Interviewer: The target is a GFA family protein from Halieaceae, with this sequence: MDGIGGFATGHCACGDISYRMLSPPMIVHCCHCSWCQRETGSAFAVNALIERDRLEIDSSPVETTRRPSASGQGQTVHSCPRCRTVLWSHYNYAGIGAKIAFVRAGTLDDPGLAPPDVHIFTSTKQSWLPLPGNSLAYPE

The starting nanobody, numbered sequentially along the chain as the target is: EVQLVESGGGVVQPGGSLRLSCVASRILSSMILMAWYRQTPGNQRDWLATITINGVKYYADSVKGRFTVSRDNAKNTVYLQMNSLRPEDTALYYCRDDYLDYWGQGTLVTVSS

Folding the sequences together gives this model.
Amino acid sequence: MDGIGGFATGHCACGDISYRMLSPPMIVHCCHCSWCQRETGSAFAVNALIERDRLEIDSSPVETTRRPSASGQGQTVHSCPRCRTVLWSHYNYAGIGAKIAFVRAGTLDDPGLAPPDVHIFTSTKQSWLPLPGNSLAYPE
Amino acid sequence: EVQLVESGGGVVQPGGSLRLSCVASRILSSMILMAWYRQTPGNQRDWLATITINGVKYYADSVKGRFTVSRDNAKNTVYLQMNSLRPEDTALYYCRDDYLDYWGQGTLVTVSS
């Protein structure tokens, strides 16, 4: 396993599914869109974006579910079949396909390793949630 | 929303070079996944290259070794350096923010001898 010196590990709530990030993420997003709020039941979703070939899943099966997306191309969500924790998702980009994984940062064993670099869709951010004063933020 | 403006197109002889630029304006974009496409009349847009915000680059086989994608985050700009141009590279070239699904207006490249 060449990932022994990797960046981080994570697991679902029940522990059946674990994974390893072999490198730091390319960027960490905090998405404030209403879709992410509804999906998580929270104010936002934090995703650590990494190349899929740098994300190793330990050998338990994951459940896949296709979800709609704004582009109409859909997204695929990977979750634990027992506890339903969402572990990562991806979109089907026309050029690069599913090569970028969106790892749900809250499933990291140490979520403090992936603080957001950028906040997106802040036009629907909950007003009661202030961002740090130096945050890189985009309304969409 | 992001508006994308391509520039740098023009007429060039076979074997020549052009550098295309794509500037994100109006609404700031993180420009996480920026891509170049091209289109000839009657055909679908063909993907050429993608650059991530971290500078990781992906290329279609048809342009590997001839085209180079790059970015300048301080200027919200991505570039496509096109070398060893051929008549079949004649097309309307588009910049796209693949993450947010925004397209530019396109810039025409004509390679003729």

Designer: Every structure and binding outcome here is a computed prediction, not a measurement.

Interviewer: The first round puts glutamine in place of Ile32 in the binder's CDR1 and tyrosine in place of Leu100 in CDR3. Improvement or liability?

Designer: A large predicted liability. Ile32 rests against the target's Ile27, and Leu100 against the target's Phe121, but the variant has no reliable pose. Adding polar groups to these hydrophobic contacts may be costly, though neither mutation can be blamed alone.

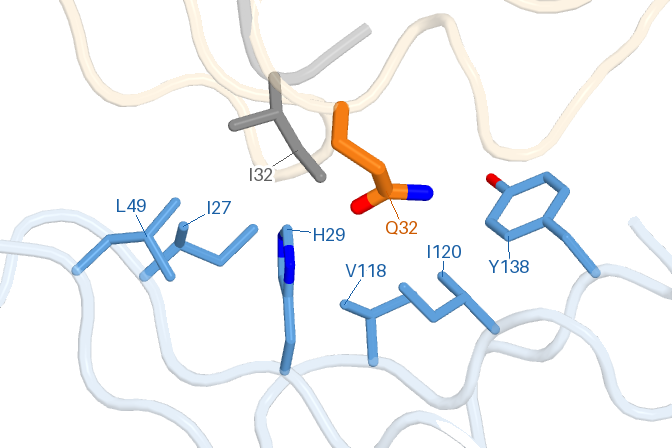
Glutamine in place of Ile32 near the target's Ile27, His29 and Leu49, with the old side chain gray, the new one orange and target residues blue. Only one of the repeated predictions is pictured each time, with dashes for its possible hydrogen bonds; the discussion ignores those that don't recur across predictions.

Interviewer: With tryptophan in place of Tyr102 in CDR3, is the nanobody a poorer binder?

Designer: Yes, it is predicted to be poorer. Tyr102 only grazes the target's Glu140, and the larger ring finds no lasting partner. The binder shifts, gaining some contacts but losing those from its Leu33 to the target's Tyr93 and its Tyr58 to the target's Lys99.

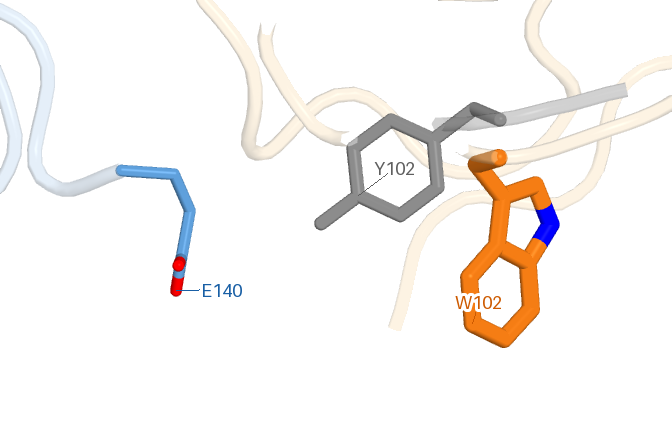
Tryptophan in place of Tyr102, with the target's Glu140.

Interviewer: Does arginine in place of Ser29 in CDR1 disrupt association?

Designer: Yes, in the prediction. A backbone hydrogen bond to the target's Tyr138 gives way to a salt bridge with its Glu140. The binder moves and again loses those Tyr93 and Lys99 contacts on the target, which the charge pair apparently cannot repay.

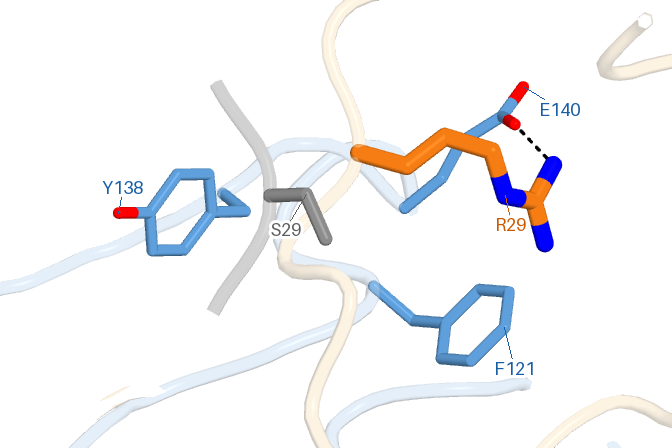
Arginine in place of Ser29, with the target's Phe121, Tyr138 and Glu140.

Interviewer: Verdict on glutamate in place of Ser30, also in CDR1?

Designer: Predicted to be very detrimental. Serine sits against the target's Tyr138, whereas glutamate yields no trustworthy pose. A negative charge may be unwelcome near the target's acidic residues, but that is an inference.

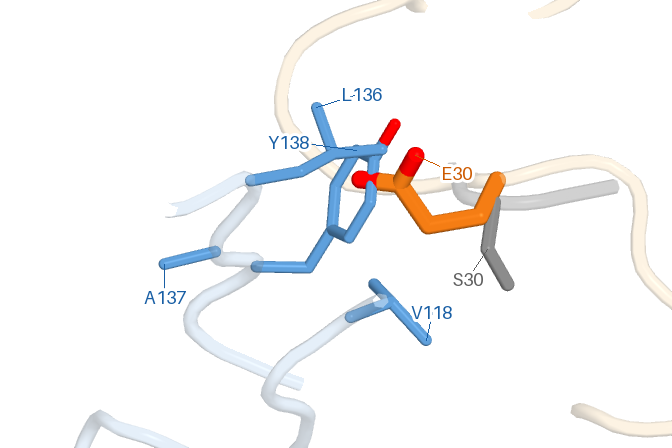
Glutamate in place of Ser30, overlaid on the earlier pose by the target's Val118, Leu136 and Tyr138.

Interviewer: Do arginine in place of Leu33 in CDR1 and lysine in place of Arg96 in CDR3 strengthen or weaken the complex?

Designer: They weaken the modelled complex greatly, leaving no dependable pose. Leu33 nestles among the target's Tyr93, Ile96 and Ile100, while Arg96 just brushes the target's Ala94. Burying a charge in that hydrophobic patch is a plausible cause, although this round cannot separate the mutations.

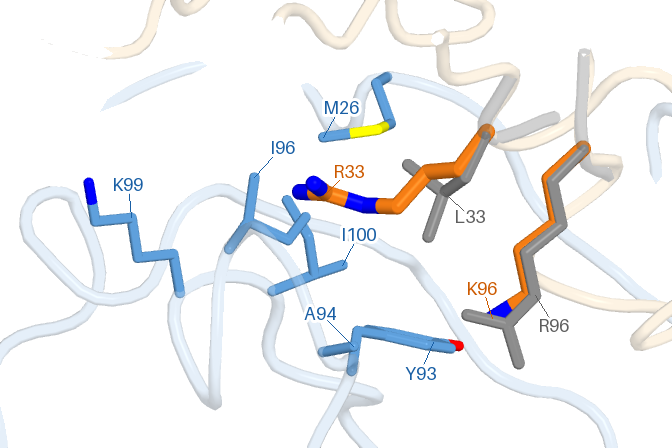
Arginine in place of Leu33 and lysine in place of Arg96, overlaid on the earlier pose by the target's Tyr93, Ala94, Ile96 and Ile100.

Interviewer: Would proline in place of Ile32 compromise the binder's hold?

Designer: Unlikely; the hold is predicted to tighten. Proline keeps isoleucine's contact with the target's Ile27 and adds its His29 and Leu49. The compact, nonpolar ring may fit better and stiffen CDR1. The binder's Leu33 loses the target's Tyr93, but its Arg26 and Ser30 gain hydrogen bonds to the target's Glu140 backbone and Tyr138, respectively. This variant becomes the incumbent.

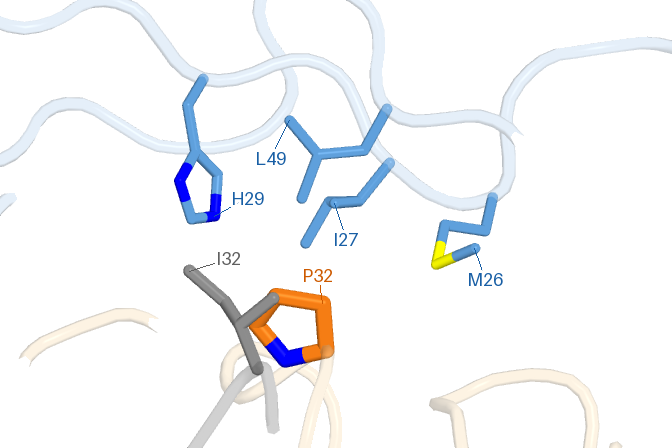
Proline in place of Ile32, with the target's Met26, Ile27, His29 and Leu49.

Interviewer: Does lysine in place of Arg96, on its own, help or hurt?

Designer: Neither; predicted binding is about the same, so the incumbent stays. Arg96 now leans on the target's Tyr93, and lysine keeps no steady contact, so that touch seems dispensable. This also points toward Arg33 as the trouble in the earlier pair, though the background differs.

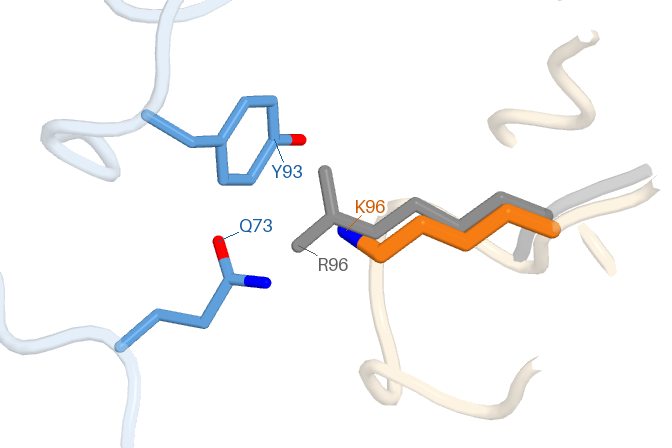
Lysine in place of Arg96, with the target's Gln73 and Tyr93.

Interviewer: Do leucine in place of Ile53 in CDR2 and tyrosine in place of Asp98 in CDR3 make a poorer binder than the incumbent?

Designer: Yes, far poorer by prediction. Leucine keeps the contact with the target's Met26. Tyrosine retains aspartate's contact with the target's Ile96, reaches its Tyr93 and hydrogen-bonds to its Ala94 backbone. The binder's Arg26 and Tyr99 lose hydrogen bonds, but the contacts don't readily explain so large a drop.

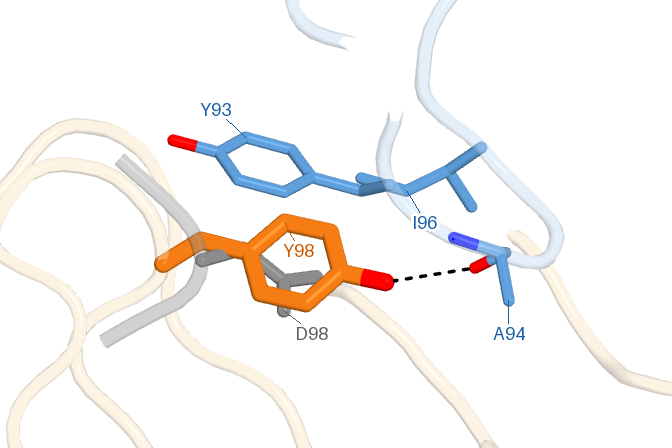
Tyrosine in place of Asp98, with the target's Tyr93, Ala94 and Ile96.

Interviewer: Is association disrupted by valine in place of Ile27 in the binder's CDR1, together with histidine in place of Ile53?

Designer: Yes, severely, according to the model. Valine loses isoleucine's faint contact with the target's Leu136 and Tyr138, and position 53 moves from the target's Met26 to its Ile27. In the shifted pose, the binder's Pro32 and Leu33 lose the target's Leu49 and Ile100, respectively, suggesting looser hydrophobic packing.

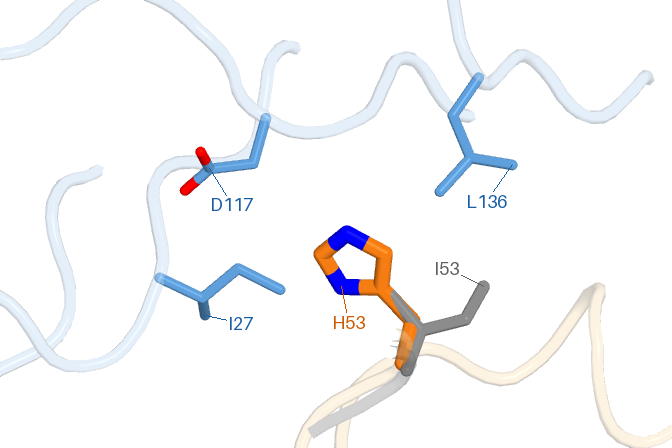
Histidine in place of Ile53, with the old binder overlaid on the new pose by the target's Ile27, Asp117 and Leu136.

Interviewer: What is the verdict on phenylalanine in place of Arg26 and asparagine in place of Ser30, both in CDR1?

Designer: Neutral in the prediction, so neither is kept. Phenylalanine gives up arginine's contacts with the target's Tyr138 and Glu140. Asparagine loses serine's hydrogen bond and only skims the target's Ile27. However, the binder resettles with its Thr52 and Asn54 hydrogen-bonded to the target's Glu51, which may compensate.

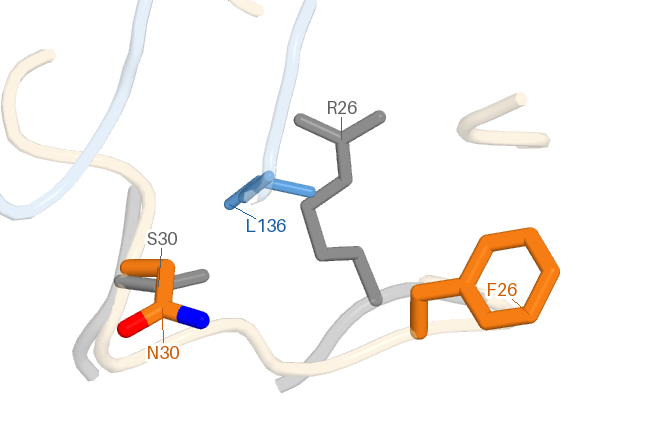
Asparagine in place of Ser30 and phenylalanine in place of Arg26, with the old binder overlaid on the new pose by the target's Leu136.

Interviewer: Is the complex stronger or weaker with lysine in place of Arg26 and leucine in place of Tyr58 in CDR2?

Designer: Weaker, as modelled. Lysine holds neither of arginine's partners. Tyr58 lies against the target's Ile96 and Lys99, whereas leucine meets its Met26 and Glu51 in a shifted pose. Since losing Arg26 was tolerable in the previous round, I suspect the missing aromatic ring, without proof.

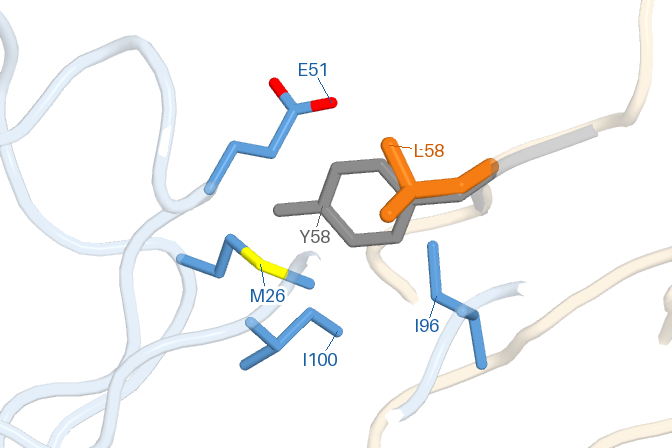
Leucine in place of Tyr58, with the old binder overlaid on the new pose by the target's Met26, Glu51 and Ile96.

Interviewer: Would tryptophan in place of Arg96 loosen the hold?

Designer: Yes, a looser hold is predicted. Like lysine, tryptophan loses the target's Tyr93, but here the binder's Thr52 and Asn54 also come away from the target's Met26. Because lysine was tolerated, bulk or lost charge is the likelier problem.

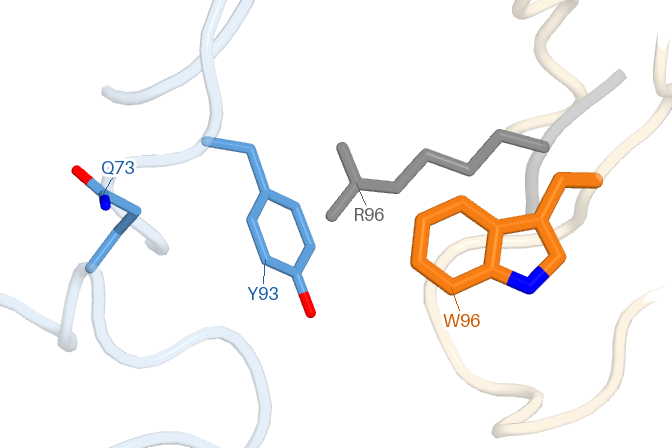
Tryptophan in place of Arg96, with the target's Gln73 and Tyr93.

Interviewer: Is tyrosine in place of Ile53 an improvement or a liability?

Designer: A major predicted liability. Like histidine, tyrosine trades the target's Met26 for its Ile27, and the binder shifts, pulling its Pro32 off the target's Leu49. Even the leucine variant fared badly, so isoleucine's particular shape may matter, although only tyrosine is tested alone.

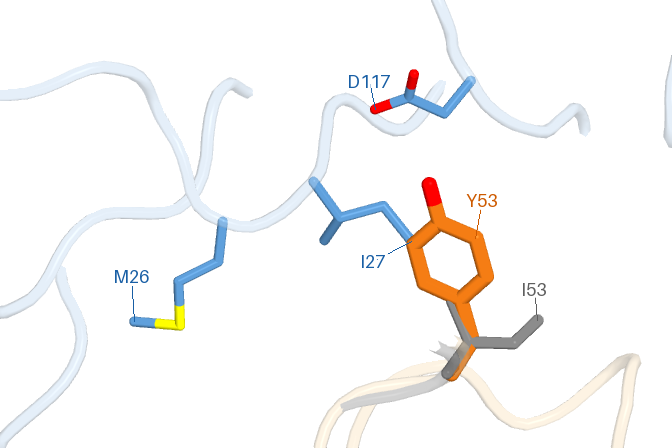
Tyrosine in place of Ile53, with the old binder overlaid on the new pose by the target's Met26, Ile27 and Asp117.

Interviewer: Do arginine in place of Ser30 and histidine in place of Asn54 in CDR2 give a poorer binder?

Designer: No, a far better one is predicted. Arginine exchanges serine's hydrogen bond to the target's Tyr138 for one to its Met26 backbone, plus a salt bridge with its Asp117. Histidine keeps asparagine's contact with that Met26 and hydrogen-bonds to the target's Glu51, Arg54 and Pro24 backbone, plausibly helped by a ring that can both donate and accept.

As the pose shifts, the binder's Pro32 and Leu33 also reach the target's Met26, and Leu33 regains the target's Tyr93, while the binder's Arg26 lets go. The credit cannot be divided, and both mutations join Pro32 in the new incumbent.

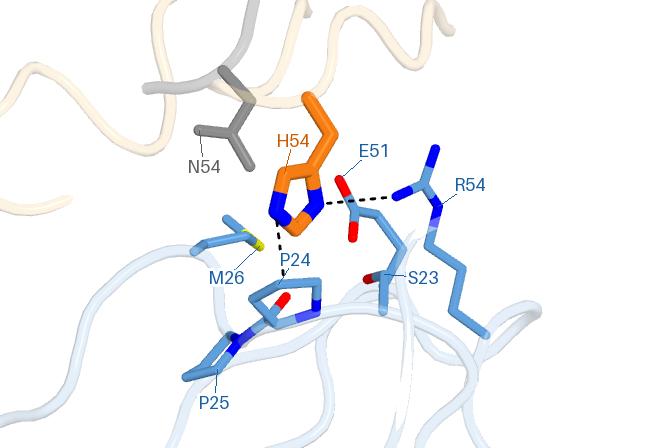
Histidine in place of Asn54, with the target's Pro24, Met26, Glu51 and Arg54.

Interviewer: Do asparagine in place of Leu33 and isoleucine in place of Thr50 in CDR2 disrupt association?

Designer: Yes, predicted association suffers greatly. Isoleucine keeps threonine's contact with the target's Ile96. Leucine fills the space among the target's Met26, Tyr93, Ile96 and Ile100, but asparagine only grazes Met26 and Ile100. The binder's framework residues Tyr37 and Trp47 also lose the target's Ala94. A polar amide probably suits this patch poorly, though Ile50 may contribute.

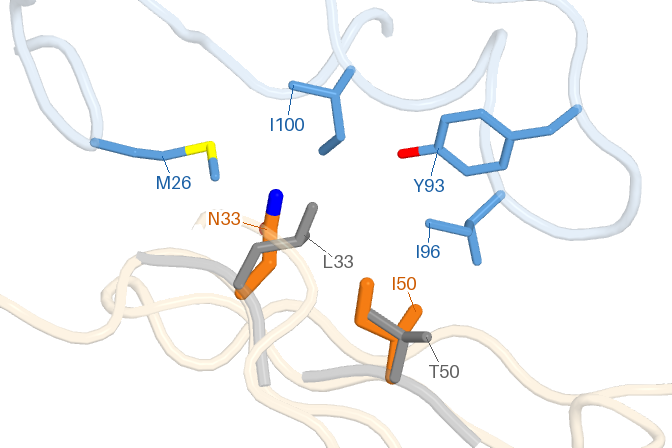
Asparagine in place of Leu33 and isoleucine in place of Thr50, with the target's Met26, Tyr93, Ile96 and Ile100.

Interviewer: And the verdict on glycine in place of Leu33?

Designer: Detrimental, by prediction. Glycine leaves only a faint touch on the target's Met26. The binder's Tyr99 picks up the target's Met26 and Ile100, perhaps partly filling the gap, but the framework contacts with the target's Ala94 go, as does the hydrogen bond from the binder's His54 to the target's Arg54. Leucine's nonpolar bulk appears to matter in itself.

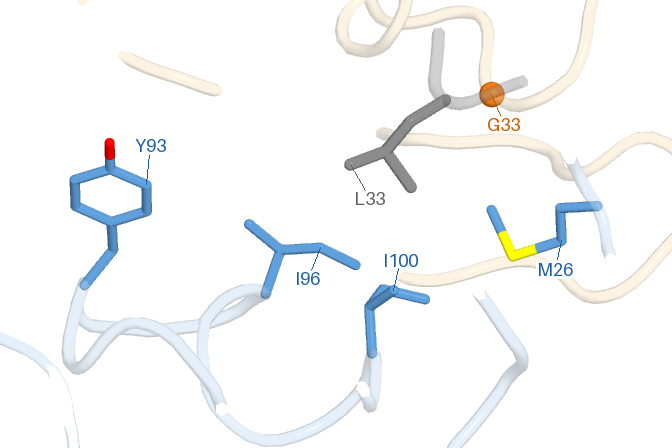
Glycine in place of Leu33, with the target's Met26, Tyr93, Ile96 and Ile100.

Interviewer: Which design comes out best overall?

Designer: The one carrying Arg30, Pro32 and His54, predicted to bind far better than the start, with a confidently modelled interface: EVQLVESGGGVVQPGGSLRLSCVASRILSRMPLMAWYRQTPGNQRDWLATITIHGVKYYADSVKGRFTVSRDNAKNTVYLQMNSLRPEDTALYYCRDDYLDYWGQGTLVTVSS

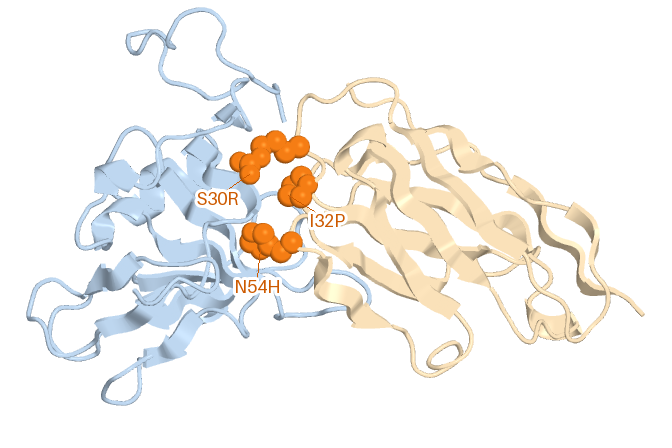
The final complex, with the target pale blue, the binder pale orange and the side chains that differ from the start as orange spheres.

Interviewer: So what does this target want from a binder?

Designer: The predictions favor close, nonpolar packing around the target's Met26, Ile27, Ile96 and Ile100. On the binder, that means compact proline at 32, leucine at 33 and isoleucine at 53. Aromatic residues complete the surface: Trp47 and Tyr58 cover the target's Ile96, and Tyr99 hydrogen-bonds to the target's His29, though none of these is tested alone.

Around that core, they favor matched polar partners, supported as a pair: arginine at 30 for the target's Asp117, and histidine at 54 for its Glu51, Arg54 and Pro24 backbone. Contacts with the target's Glu140 seem expendable.

They disfavor a negative charge at binder position 30, arginine at 29, polar or missing side chains at 33, aromatic rings at 53, and tryptophan at 96 or 102. A new salt bridge or larger ring seems worthwhile only when the hydrophobic core stays seated.